# Designing a minibinder for a MoaD/ThiS family protein from Actinomycetota

Target sequence: MAAQMKTGEGLVRVEFFGPFREFGHRVDLTVPSEVSFEELVSLLEERVGPGFADRAARRNTTFILDSRIVPPQALGEVRVCPGDRAAFALLVGGG

Starting binder sequence: SELTEEEIEELIDAILKKIEKAFKDEDYDKLSPEQKEQFKELVKVVIKFALEDFGIKNLEDFIKSEEELFKFVKTKGKEYLDFILNN

The predicted pose of the binder on its target:
Amino acid sequence: MAAQMKTGEGLVRVEFFGPFREFGHRVDLTVPSEVSFEELVSLLEERVGPGFADRAARRNTTFILDSRIVPPQALGEVRVCPGDRAAFALLVGGG
Amino acid sequence: SELTEEEIEELIDAILKKIEKAFKDEDYDKLSPEQKEQFKELVKVVIKFALEDFGIKNLEDFIKSEEELFKFVKTKGKEYLDFILNN
Repeated sequence: MAAQMKTGEGLVRVEFFGPFREFGHRVDLTVPSEVSFEELVSLLEERVGPGFADRAARRNTTFILDSRIVPPQALGEVRVCPGDRAAFALLVGGG
Repeated sequence: SELTEEEIEELIDAILKKIEKAFKDEDYDKLSPEQKEQFKELVKVVIKFALEDFGIKNLEDFIKSEEELFKFVKTKGKEYLDFILNN
């Protein structure tokens, strides 16, 4: 069982837009079979540096999974799987 | 033959302009300047992912899929516009 790739492991491609461009343009993460949003953010901070988690937690953050905006209230239910694409971008409120 | 990163960005910007024109006489003009920037940022995400989904690596690929690609991006753009206006 010393395989180079574990069952269910794969890549999640994360794109950064707007203010998130300070952390790079794109990151390819190796993840287990699935991760929560919180786990994804933690892995991203390890890869791109301190401050990412704090930035991602702000109200003005939009998280997109595969071309679907995930509302902030639904982030706790997110499962991100190998092969998925995600993006972090600015959310600007109306008021 | 393959599009460079710079050419891909130019293509994204061109598609975004067509999307903005498509929504000009609808709810787009109801957005504040800040909301317009949010809309453009979100639509760029859709366009970038769509270019990958349609397998567009060169101009020939784009020409073959342009109409279907634009329809897909426009559909998602409407969803994003509605999201912004309702939040």

All structures and binding outcomes here are computed predictions, not measurements.

## Helices 3 and 4 against the target's strands and loops

Binder Y80, in helix 4, rests on target I69 and hydrogen-bonds to the backbone of target S67. Should we worry that Y80F might wreck binding?

No, predicted binding stays about the same. F80 loses the hydrogen bond but still touches I69, so the hydroxyl seems dispensable. The starting design remains the parent, meaning the best design so far.

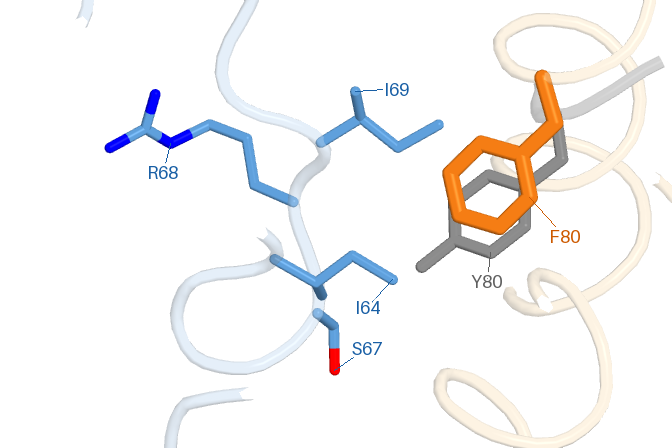
Y80F near target S67 and I69, with the old side chain in gray, the new one in orange and target residues in blue. These views use one predicted model apiece and draw its polar contacts as dashes; the text follows the consensus of the predictions, so the two can differ.

Binder V45, in helix 3, lies against target F17, I64 and A87. True or false: does V45A bind less well than the parent?

False, it is predicted to bind about as well, and the parent stays. A45 reaches only F17, while binder F72 gains contact with target S67. This nonpolar patch apparently tolerates a smaller side chain.

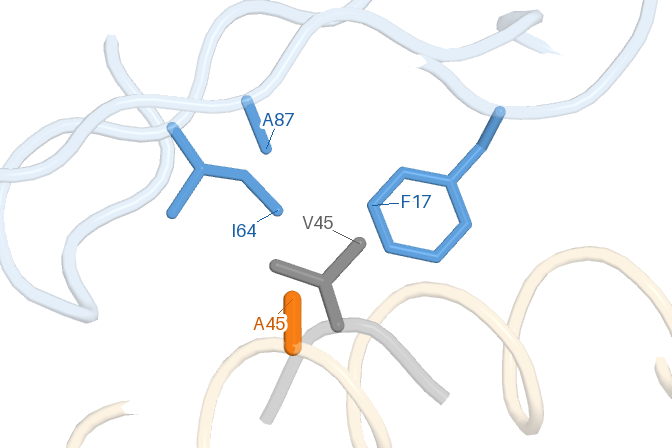
V45A beside target F17, I64 and A87.

In helix 3, binder L42 touches target T62 and I64, while binder K44 has no steady partner. Binder F49 lies against target E15, D66 and R85, and its backbone hydrogen-bonds to R85. Does L42K+K44A+F49Y bind more tightly than the parent?

No, less tightly in the prediction, so it is dropped. The mutant cannot be placed reliably on the target, and this result alone cannot single out a mutation.

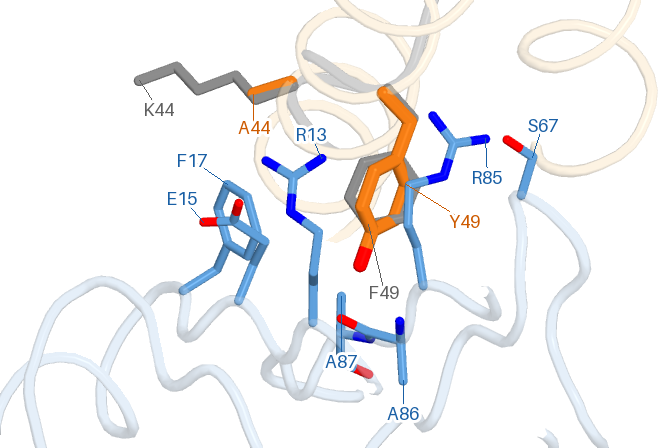
F49Y and K44A near target E15, F17 and R85, with the mutant laid onto the parent's pose.

F49S changes only that binder ring beside target E15, D66 and R85. Does this mutant bind better or worse than the parent?

Worse, by prediction, and the parent stands. No dependable pose emerges. Serine is probably too small to cover the surface that phenylalanine buries.

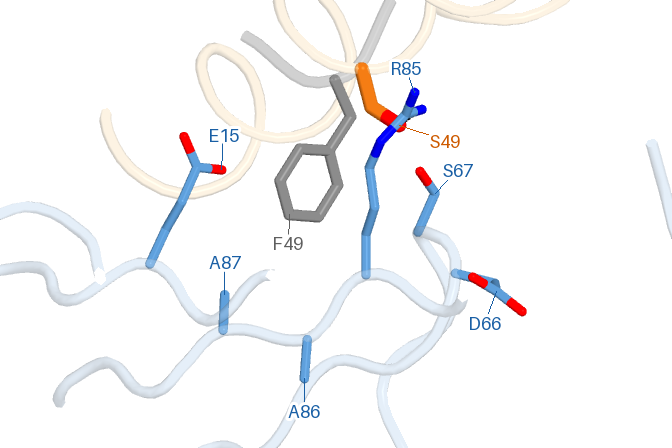
F49S near target E15, D66 and R85.

Does L42K alone, replacing the binder leucine on target T62 and I64, bind less well than the parent?

Yes, predicted binding weakens, and the mutant is discarded. Its position on the target is uncertain; a long, charged side chain may be hard to accommodate here. L42K could by itself explain the triple mutant's decline.

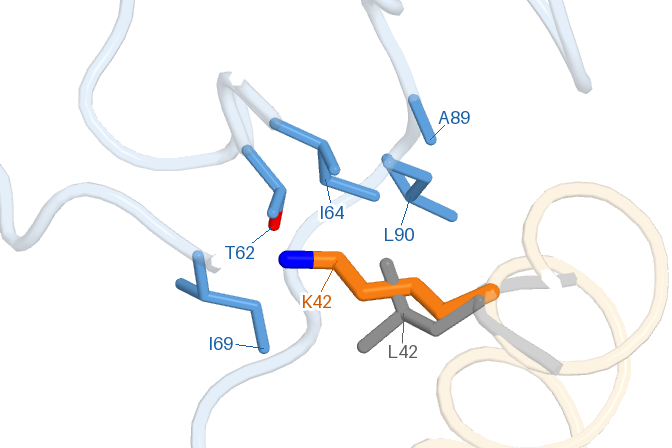
L42K near target T62 and I64, with the mutant laid onto the parent's pose.

Y80V swaps the binder's ring on target I69, and its hydroxyl at target S67, for a small branched group. Is the target held more firmly?

No, about as firmly in the model, so the parent is unchanged. V80 still touches I69, though binder V45 loses target A87. Some nonpolar contact seems sufficient at position 80.

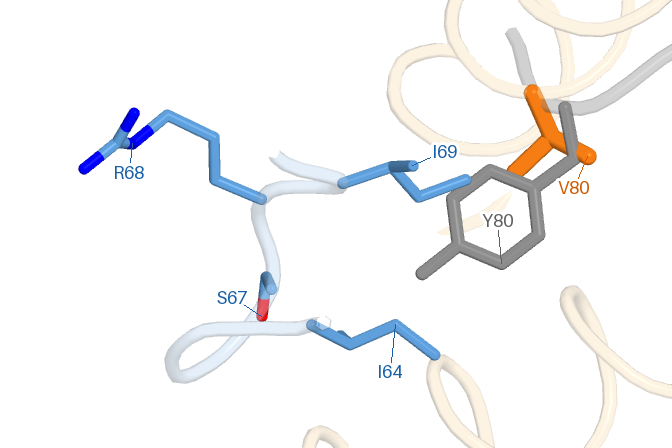
Y80V near target S67 and I69.

Binder Q38, in helix 3, touches target L91 and V92 and hydrogen-bonds to the V92 backbone. Binder Y80 and F83, in helix 4, both meet target I69. Should we fear for binding with Q38N+Y80F+F83L?

No, binding is predicted to improve, and this mutant becomes the parent. N38 hydrogen-bonds to the backbones of both target L90 and V92. F80 stays on I69, L83 moves to target L91, and binder F72 meets target S67.

The shorter amide may fit that backbone better. Since Y80F alone was neutral, the gain probably involves Q38N, F83L or both, but neither is tested separately.

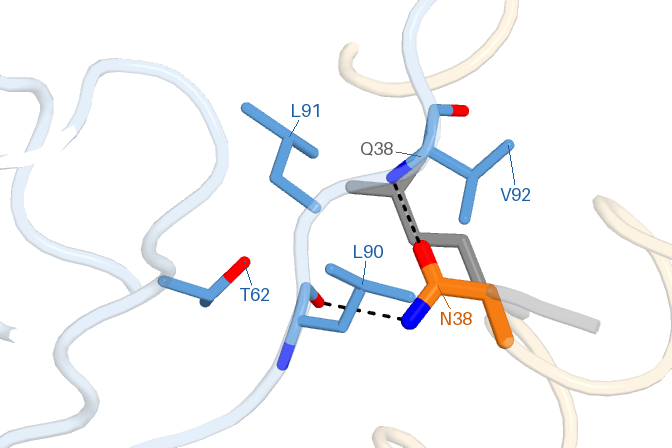
Q38N beside target L90, L91 and V92.

Binder L42 now rests on target T62. True or false: does L42Y weaken binding?

True, predicted binding is far worse, and the parent is kept. The model finds no convincing placement. As with lysine, the side chain may simply be too large for the space.

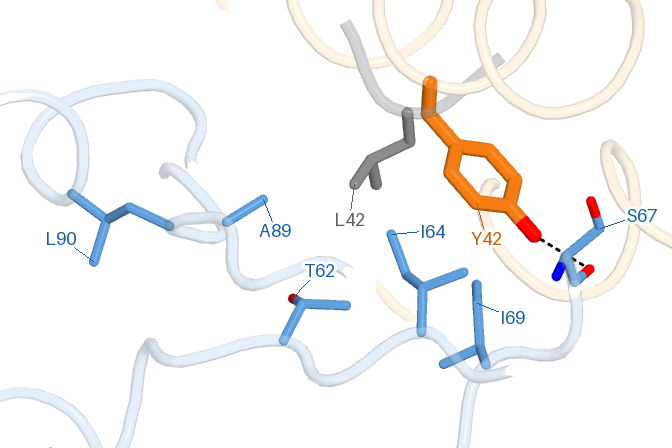
L42Y near target T62, I64 and L90.

## The target's S67–I69 loop and the patch around F17

Binder K76, in helix 4, only grazes target S67. Does K76Q bind more tightly than the parent?

Yes, it is predicted to, and it becomes the new parent. Q76 lies against target R68 and hydrogen-bonds to the backbone of target I69. Binder F72 also reaches R68, and binder F49 adds contacts with target E15 and S67. A neutral amide likely suits this spot because it can pair with the backbone without bringing positive charge near arginine.

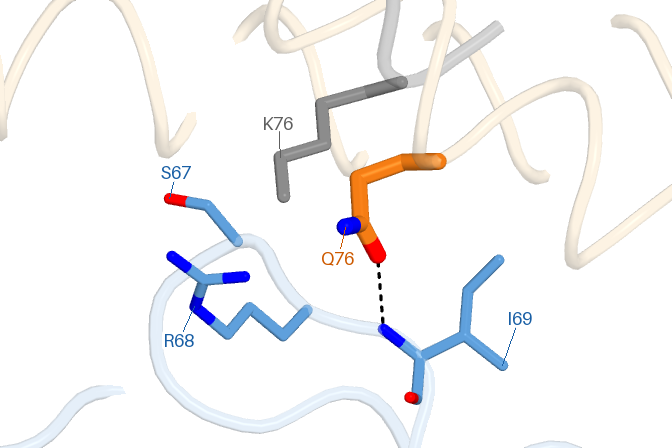
K76Q beside target S67, R68 and I69.

Q76I replaces the binder glutamine that meets target R68 and the I69 backbone. How does this mutant's hold on the target compare with the parent's?

It is predicted to be far weaker, so Q76 is retained. I76 merely brushes target S67, and binder F72 loses R68. Isoleucine is also uncharged, which suggests that glutamine's reach and hydrogen bond matter beyond the removal of charge.

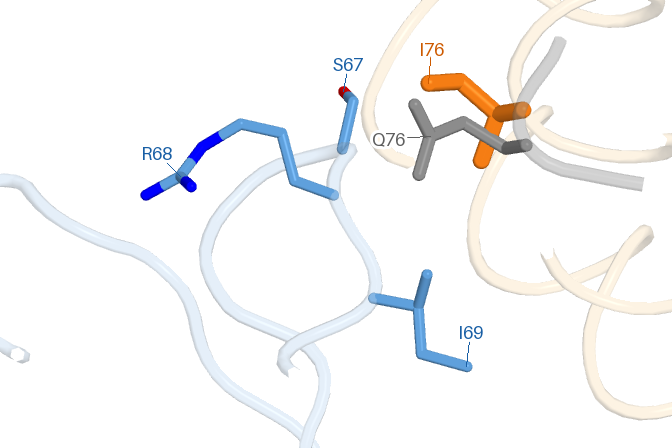
Q76I beside target S67, R68 and I69.

Binder V45 sits on target F17 and I64. Does V45E bind less well than the parent?

Yes, much less well in the prediction, and it is set aside. No trustworthy pose results. Alanine was tolerated, but glutamate would probably bury a charge on a greasy patch close to the target's acidic E15.

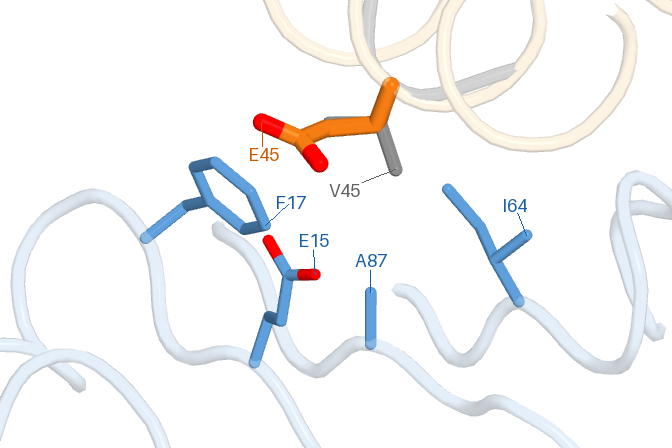
V45E near target E15, F17 and I64, with the mutant laid onto the parent's pose.

## The target's C-terminal tail and neighboring contacts

Binder E26, in helix 2, has no lasting target contact, and binder F72, in helix 4, lies on target S67 and R68. The binder's terminal N87 touches target L91 and pairs backbone to backbone with target G94 and G95. Does E26Y+F72Q+N87Q hold the target more firmly?

No, less firmly in the model, and it is not kept. Y26 makes no steady contact, Q72 trades the ring's packing for a hydrogen bond to S67, and Q87 touches L91 and target G93 without the backbone pairing. Binder V46 and L83 gain contacts with target S67 and I69, respectively. Losing the ring or the pairing could be responsible.

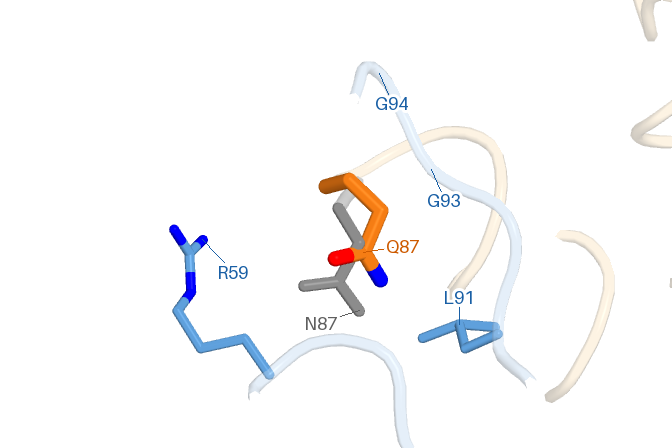
N87Q near target L91, G93 and G94.

Binder Q35, in helix 3, touches target V92 and hydrogen-bonds to the backbone of target G93. Binder F72 covers target S67 and R68, while binder L85 has no regular partner. Is Q35E+F72A+L85E cause for worry?

Yes, binding is predicted to worsen, so the parent stays. E35 only skims V92 and G93, and neither A72 nor E85 holds a contact. Both mutants lacking F72 fare worse, hinting that its ring is useful, though each carries other mutations.

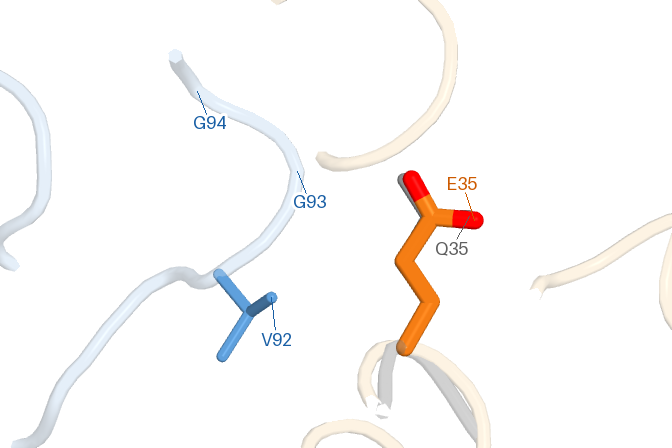
Q35E near target V92, G93 and G94.

Binder L42 contacts target T62, I64 and A89 in this parent. True or false: does L42N bind less well?

False, it is predicted to bind far better and becomes the parent. N42 sits against T62 and hydrogen-bonds both to it and to the backbone of target L90. Binder E79 gains contact with target I69, while binder Q35 no longer touches target V92.

The site evidently offers polar partners in a tight space. Asparagine, close to leucine in size, can engage them, whereas lysine and tyrosine probably overfill it.

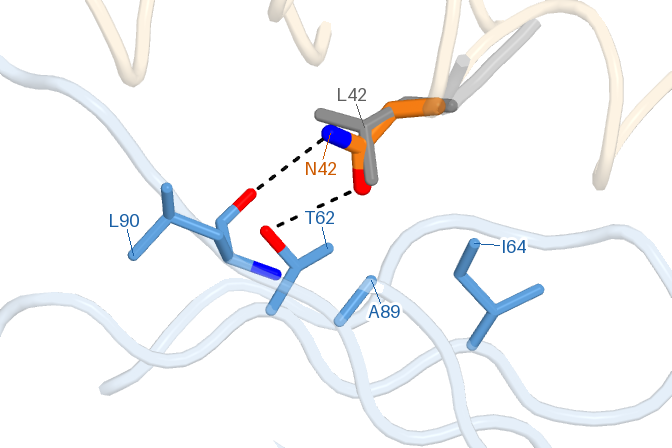
L42N among target T62, I64, A89 and L90.

Binder E79, in helix 4, now leans on target I69. Does E79W bind more tightly than the parent?

No, predicted binding is weaker, and E79 remains. W79 finds no stable contact, and binder L83 loses target P71. The bulky ring may not fit in an orientation that reaches I69.

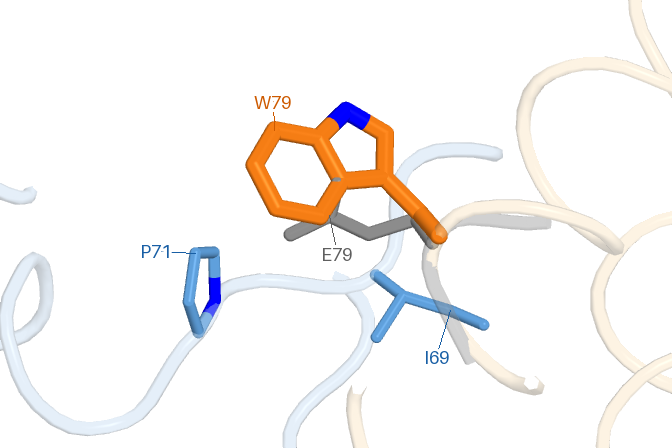
E79W near target I69 and P71.

Binder K17, in helix 1, has no steady target contact. In helix 3, binder Q35 hydrogen-bonds to the backbone of target G93, and binder K48 forms a salt bridge with target E15. Is K17S+Q35D+K48R a stronger or a weaker binder than the parent?

Weaker, according to the prediction, so the parent is kept. S17 still lacks a partner and D35 keeps the G93 bond. R48 preserves the salt bridge but approaches the positively charged target R13. Among other shifts, binder N38 loses its hydrogen bond to target L90. Repulsion or that lost bond may contribute, but the mutations cannot be told apart.

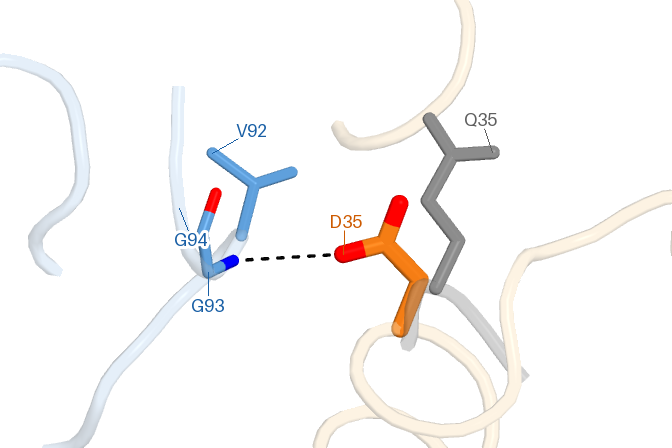
Q35D near target V92, G93 and G94.

## The whole interface

The best design carries Q38N+L42N+K76Q+Y80F+F83L and is predicted to bind far better than the starting design, with a confidently modelled interface.

Final binder sequence: SELTEEEIEELIDAILKKIEKAFKDEDYDKLSPEQKENFKENVKVVIKFALEDFGIKNLEDFIKSEEELFKFVKTQGKEFLDLILNN

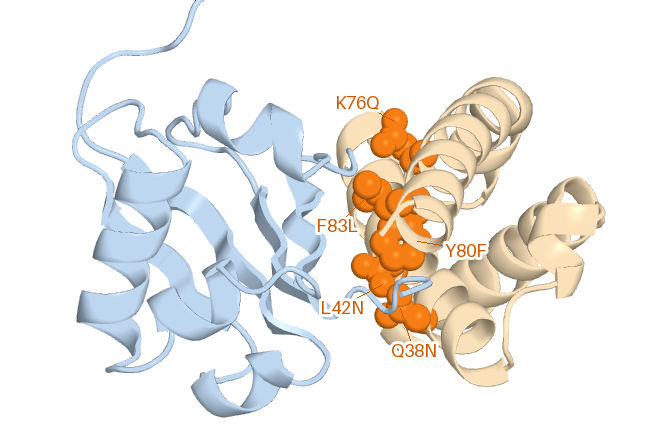
The final complex, with the target in pale blue, the binder in pale orange and side chains that differ from the start as orange spheres.

The predictions favor amides that reach the target's backbone: binder N42 at target T62 and L90, and binder Q76 at target I69. Binder N38, at target L90 and V92, fits the pattern, though its benefit is not isolated.

They also favor a small nonpolar side chain at binder position 45, over target F17 and I64, and phenylalanine at 49. Position 80 accepts tyrosine, phenylalanine or valine against target I69. With less direct evidence, they support keeping binder F72 on target S67 and R68, and the salt bridges from binder K48, E52 and D53 to target E15, R13 and R85.

The substitutions to avoid, on these predictions, are long or bulky side chains at binder position 42, glutamate at 45, serine at 49, isoleucine at 76 and tryptophan at 79.